Our target was sporulation initiation phosphotransferase B from Bacillaceae: MEEKEIIELLRHKRHDWMNQIQLLQGYATLGKQDRLLAQMEEIKEEAEEERKLLNSDALKFPLWLLSFNWVHKTYRLRYFIRGEVDLSRHDPTLLAYGKRMIEIMDGHIGNEELYEGTCTIYVGGQDTLGLSWEWEGLFHEPERLKETLNEEGFIATIFDSKELSIEMTIE

Our starting point was an 80-residue minibinder: GFPEEVKQKILSLVEKGQAKKIKDYAIEWMKKNPKKVDMGVYQDVHNAYEAYKKLYPDDKEAIDYFRKLMKAVQAVREAN

The predicted pose of the binder on its target:
């Protein structure tokens, strides 16, 4: 990894941290204790998921997830790790599947909408991982989107044009 | 996947247009058999929803029942 890329990553982390502190300070100044405590709990949950990702023995997929929201302007992604997952064995495949999913979705989004997603990584079975995506936003040509994702071997389901669920098995 | 008898019950309910009963029946089975909820179960539910939509394209209420069911399958799998 180039030193310039490391500095840019640290700059992004600093900006995110300062934004969170400013939000907490705003709630405190306005006397909104319930919102302050709720925001603190959200920050703690995000930090715990980040800790799990940073403590994996994998590099490519974790870096892609950690940097996702800094690179992708039309998507906002949260991620969750459930159970004792071993990312290192599957790192290149996880990355390839994530990037392919985004490449397909890019042909079906509008520039004026924010697409909110969650990614959950979990134990899928003997030596496999499950990778579950939930996306919210208005997709263009949703049936074609679903068909293209299914042809890649993902299980894609569309609910009401605005909700896309994608389930992947990583072997 | 679902045991064959469960799958056949679900398919019968699909033909009858009874999405709420599909959700309730499948969730009850998963509560009794959480360790058996694998990717095949998720695929079976997905296939049932696709078949349901072909038979009842105007049943918008079914969307919510199948959404809830597929999320339940995923939650059970993530808990394993």
């Amino acid at each position: 990894m180039e030193e310039k890329e490391i500095i840019e990553l640290l700059r992004h982390k600093r900006h995110d941290w300062m934004n969170q502190i400013q939000l907490l300070q705003g709630y405190a100044t306005l006397g909104k204790q319930d919102r302050l405590l709720a925001q603190m709990e959200e920050i703690k949950e995000e930090a715990e998921e980040e800790r799990k990702l940073l403590n994996s023995d994998a590099l490519k997929f974790p870096l892609w997830l950690l940097s996702f929201n800094w690179v992708h302007k039309t998507y906002r992604l949260r991620y969750f790790i459930r159970g004792e997952v071993d990312l290192s064995r599957h790192d290149p495949t996880l990355l390839a599947y994530g990037k392919r999913m985004i490449e397909i979705m890019d042909g079906h989004i509008g520039n004026e909408e924010l697409y909110e997603g969650t990614c959950t990584i979990y134990v899928g079975g003997q030596d496999t991982l499950g990778l579950s995506w939930e996306w919210e936003g208005l997709f263009h040509e949703p049936e074609r989107l679903k068909e293209t994702l299914n042809e890649e071997g993902f299980i894609a389901t569309i609910f009401d044009s605005k909700e896309l669920s994608i389930e992947m098995t990583i072997e | 996947g679902f045991p064959e008898e469960v799958k056949q019950k679900i398919l019968s309910l699909v033909e009858k247009g009874q999405a709420k009963k599909i959700k309730d029946y499948a969730i009850e089975w998963m509560k009794k058999n959480p360790k058996k909820v694998d990717m095949g179960v998720y695929q079976d539910v997905h296939n049932a929803y696709e078949a349901y939509k072909k038979l009842y394209p105007d049943d918008k209420e079914a969307i919510d029942y199948f959404r809830k069911l597929m999320k339940a399958v995923q939650a059970v799998r993530e808990a394993n």

The site lay mostly on the target's strands. Binder helix 3 ran over target Ile155, Thr157 and Phe159 and reached Lys146 on a neighbouring helix, while binder helix 4 stretched from target Phe159 and Glu163 to Tyr122. The complex structures, and the binding effects judged from them, were computed rather than measured.

We began with Met70Leu on helix 4, where the binder's methionine rested against target Thr157 and Phe159. The predicted interaction was essentially unaffected. Leucine touched the same residues, suggesting that either hydrophobic side chain could cover this patch. Met70 stayed.

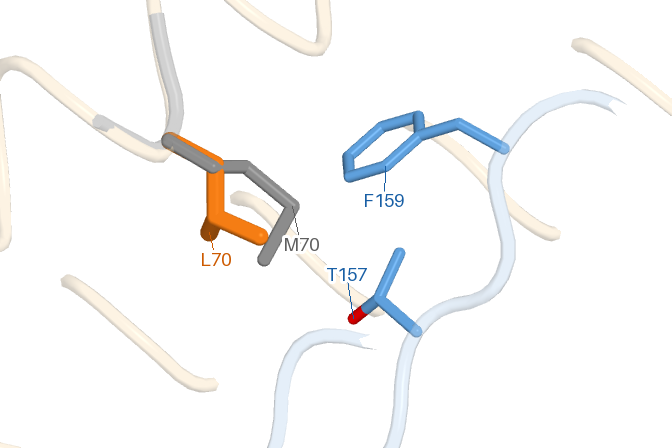
Met70Leu beside target Thr157 and Phe159, with the old side chain in gray, the new one in orange and target residues in blue. Throughout, dashed lines are the polar contacts of just the one model drawn; the text counts only contacts that most of the models share.

Next came Gln43Glu on helix 3, replacing a glutamine that leaned on target Ile155. The predicted call was much weaker binding than the start. The mutant had no reliable placement on the target, so any explanation is an inference: glutamate has nearly glutamine's shape, but its charge may have been costly beside a hydrophobic residue.

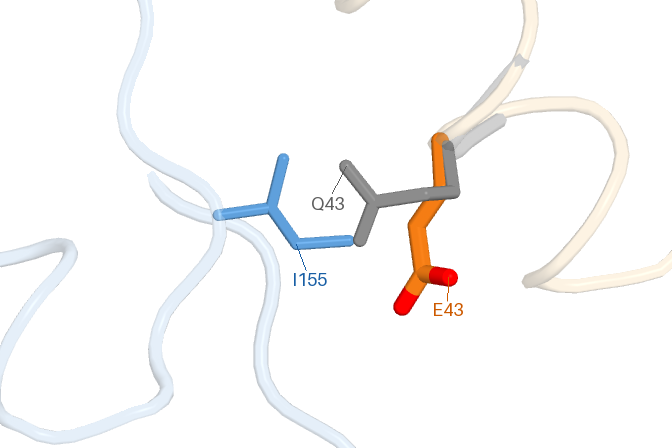
Gln43Glu, laid onto the earlier design's pose, with target Ile155.

Binder His46 also touched target Ile155, and it hydrogen-bonded to Thr157. Binding was evaluated for His46Tyr, which hurt it badly in the prediction. The binder's position became uncertain. Tyrosine's longer reach probably could not reproduce the histidine's hydrogen bond in the same space.

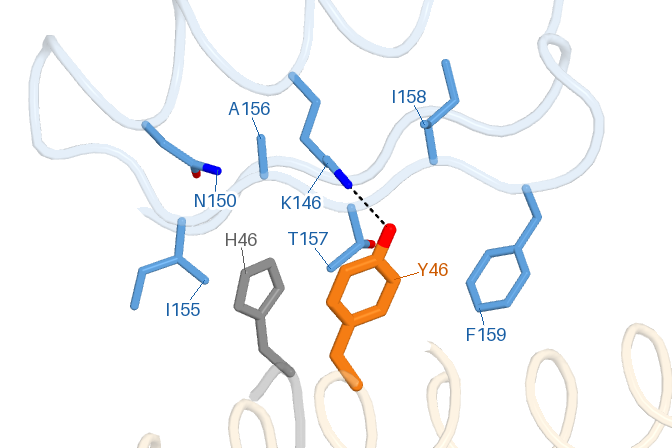
His46Tyr amid target Lys146, Asn150 and the stretch from Ile155 to Phe159.

One turn along, binder Tyr49 lay against target Thr157 and Phe159. With Tyr49Ile, the expected affinity fell steeply, and no trustworthy complex emerged. Isoleucine is hydrophobic too, but its short, branched shape may have been a poor substitute for a broad ring against Phe159.

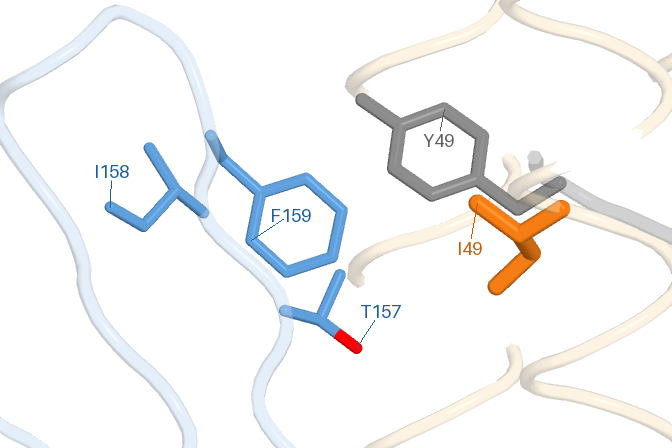
Tyr49Ile with target Thr157, Ile158 and Phe159.

His46Met returned to the binder histidine that met target Ile155 and Thr157. The modelled interaction suffered greatly, leaving no dependable contacts to inspect. Neither an aromatic nor a flexible replacement had served here, which suggested a need for histidine's compact shape and hydrogen-bonding geometry.

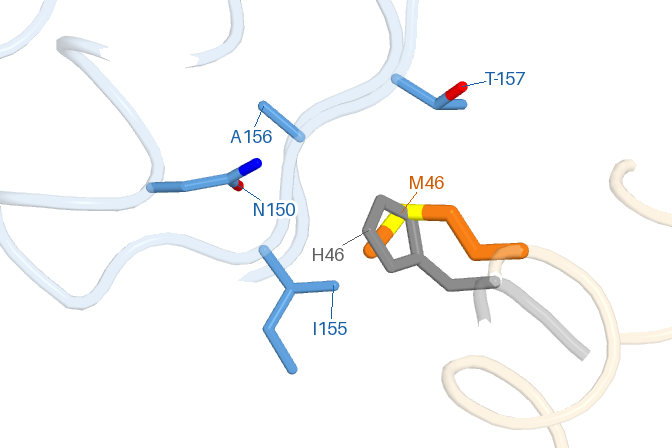
His46Met with target Asn150, Ile155, Ala156 and Thr157.

We then looked at Arg67Gln on helix 4, where the arginine lay against target Phe159 and formed a salt bridge with Glu163. The prediction was sharply reduced binding, with the arrangement of the partners unresolved. Shorter and neutral, glutamine presumably gave up both the charge pairing and some packing.

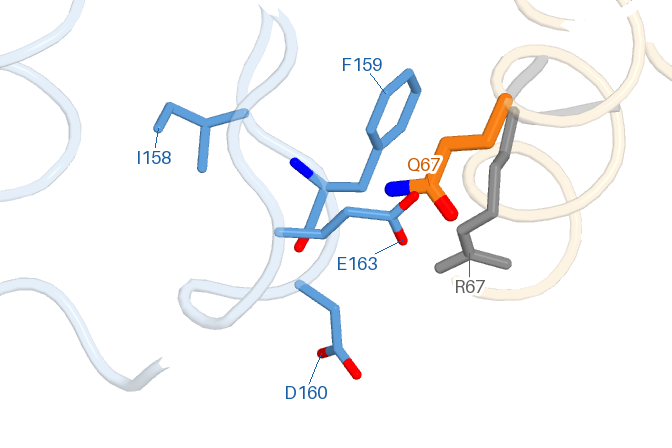
Arg67Gln, overlaid on the earlier pose, with target Ile158, Phe159, Asp160 and Glu163.

Arg67Ile put a hydrophobic side chain at that same contact with target Phe159 and Glu163. When evaluated, it severely hurt computed binding, and the binder could not be placed with confidence. Hydrophobicity near Phe159 was apparently no substitute for arginine's length and charge.

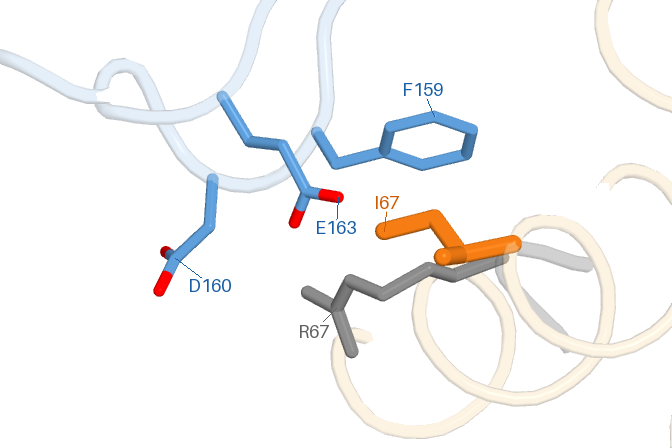
Arg67Ile, overlaid on the earlier pose, with target Phe159, Asp160 and Glu163.

Binder Gln74 and Arg77 each touched target Tyr122 and hydrogen-bonded to it. With Gln74Tyr + Arg77Gln, predicted affinity dropped a long way, and no convincing binding mode remained. The pair may have disrupted the bonding around Tyr122, though neither replacement could be blamed individually. The starting sequence was still the best design so far.

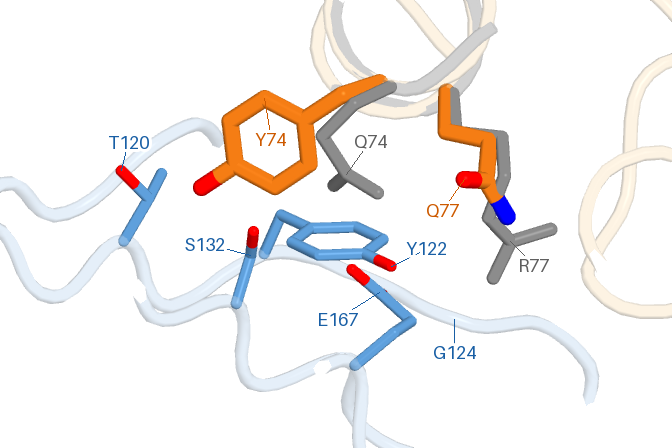
Gln74Tyr + Arg77Gln, set on the earlier pose, near target Thr120, Tyr122, Ser132 and Glu167.

The next mutant, Ile63Val + Gln74Val, shortened the binder isoleucine beside target Phe159 and replaced the glutamine bonded to target Tyr122. The predicted interaction benefited, and both replacements were carried forward. Val63 still met Phe159, while Val74 only grazed target Tyr122, Ser132 and Glu167. Binder Lys71 lost its salt bridge to target Glu134, and binder Glu78 lost contact with target Thr120. These contacts did not explain the gain, and neither replacement could take the credit alone.

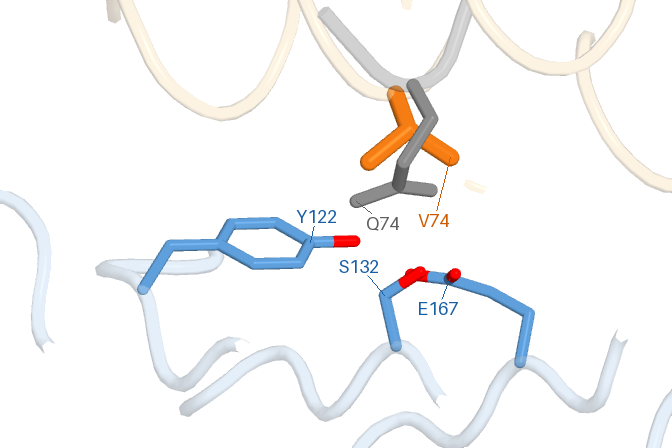
Gln74Val with target Tyr122, Ser132 and Glu167.

On that background we looked at Val74Arg, replacing the valine that skimmed target Tyr122, Ser132 and Glu167. The predicted call was enhanced binding, making this the best design so far. Arg74 settled against target Ser132 and Glu134, hydrogen-bonded to the backbone of Trp133 and Ile166, and formed salt bridges with Glu134 and Glu167. Binder Tyr49 also gained a hydrogen bond to the backbone of target Ile158. A long, positive side chain rich in hydrogen-bond donors seemed well matched to this acidic patch.

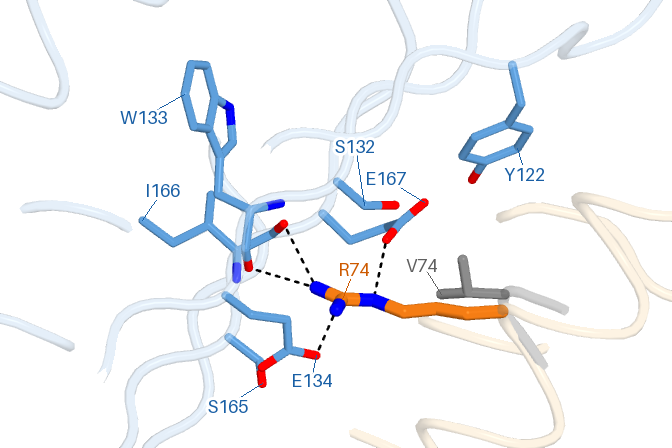
Val74Arg with target Ser132, Trp133, Glu134, Ile166 and Glu167.

Binder Arg67, still against target Phe159, now paired with Asp160 as well as Glu163. Binding was evaluated for Arg67Trp, which was predicted to hurt it greatly. No reliable complex was found. Even a large ring apparently could not stand in for arginine, and every replacement tried here had removed its positive charge.

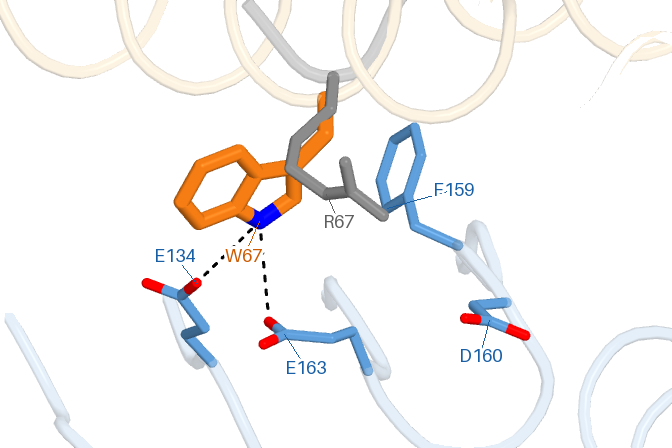
Arg67Trp with target Glu134, Phe159, Asp160 and Glu163.

On helix 3, binder Glu50 touched target Lys146 and formed a salt bridge with it, while sitting near the like-charged Glu143. With Glu50Trp, modelled affinity fell far below that of the best design so far, and the binder's placement was doubtful. Losing the salt bridge and adding bulk probably outweighed any relief from repulsion.

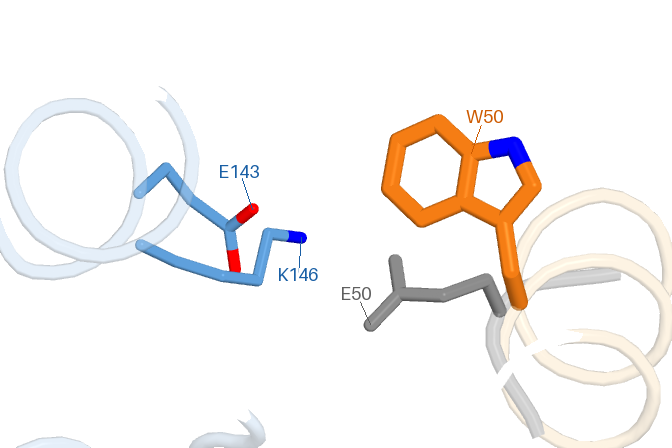
Glu50Trp, laid onto the earlier pose, with target Glu143 and Lys146.

Arg74Leu replaced the binder arginine that linked target Glu134, Glu167 and the nearby backbone. The predicted interaction suffered, so Arg74 stayed. Leucine merely rested against Glu167. Elsewhere, binder Met39 lost contact with target Ile155 and Met168, and binder Arg77 lost its packing against target Tyr122. This supported the idea that arginine's advantage came from its polar bonds.

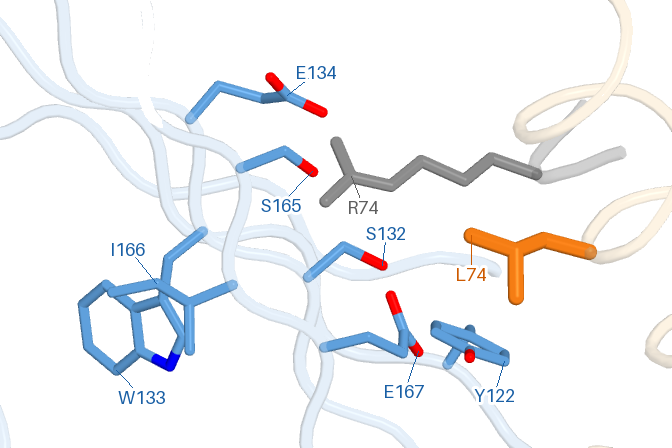
Arg74Leu with target Tyr122, Ser132, Glu134 and Glu167.

We looked next at Lys53Arg on helix 3, where the binder's lysine sat near another positive charge, target Lys146. The prediction was about the same binding, and Lys53 was kept. Arg53 formed a salt bridge with target Glu143 but remained close to Lys146, while binder Arg67 lost its bridge to target Asp160. The gain and loss may have cancelled.

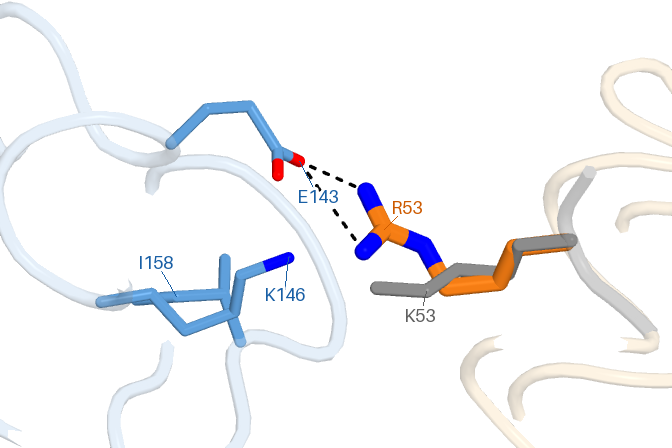
Lys53Arg with target Glu143, Lys146 and Ile158.

Near the end of helix 4, binder Glu78 leaned on target Tyr122. With Glu78Tyr, predicted affinity rose greatly, and the replacement was kept. Tyr78 lay against target Arg82, Thr120, Tyr122 and Ser132 and hydrogen-bonded to Ser132, although binder Met39 lost contact with target Met168. The ring likely covered this surface more fully than glutamate while still offering a polar tip.

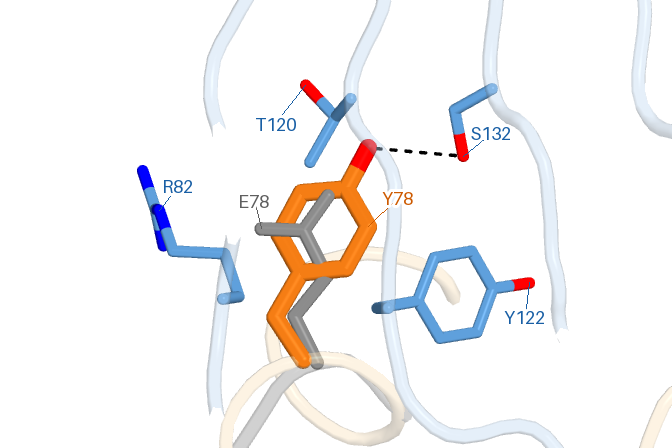
Glu78Tyr with target Arg82, Thr120, Tyr122 and Ser132.

The best design overall carried Ile63Val + Gln74Arg + Glu78Tyr, had a confidently modelled interface, and was predicted to bind far better than the start: GFPEEVKQKILSLVEKGQAKKIKDYAIEWMKKNPKKVDMGVYQDVHNAYEAYKKLYPDDKEAVDYFRKLMKAVRAVRYAN

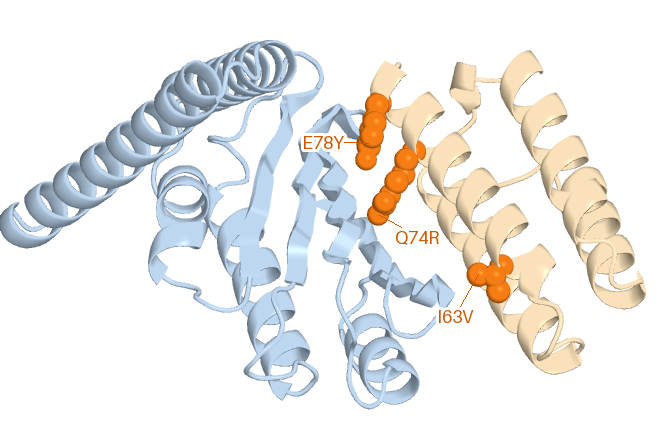
The whole final complex, with the target in pale blue, the binder in pale orange and side chains that differ from the start as orange spheres.

So what did this target want from a binder? On helix 4, the predictions favored arginine at 74 between target Glu134 and Glu167, arginine at 67 beside target Phe159 and Glu163, and tyrosine at 78 against target Tyr122 and Ser132. Position 70 accepted methionine or leucine. Binder Val63 and Arg77 also made contact, but neither position was changed alone.

On helix 3, the predictions favored histidine at 46 bonded to target Thr157, tyrosine at 49 against target Phe159, glutamate at 50 paired with target Lys146, and neutral glutamine at 43 beside target Ile155. Binder Met39 and Tyr42 also covered Ile155 but were never varied, and position 53 took lysine or arginine equally well. The predictions argued against putting a negative charge at 43, shrinking the ring at 49 to a branched chain, or trading the polar partners at 46, 50, 67 and 74 for hydrophobic bulk.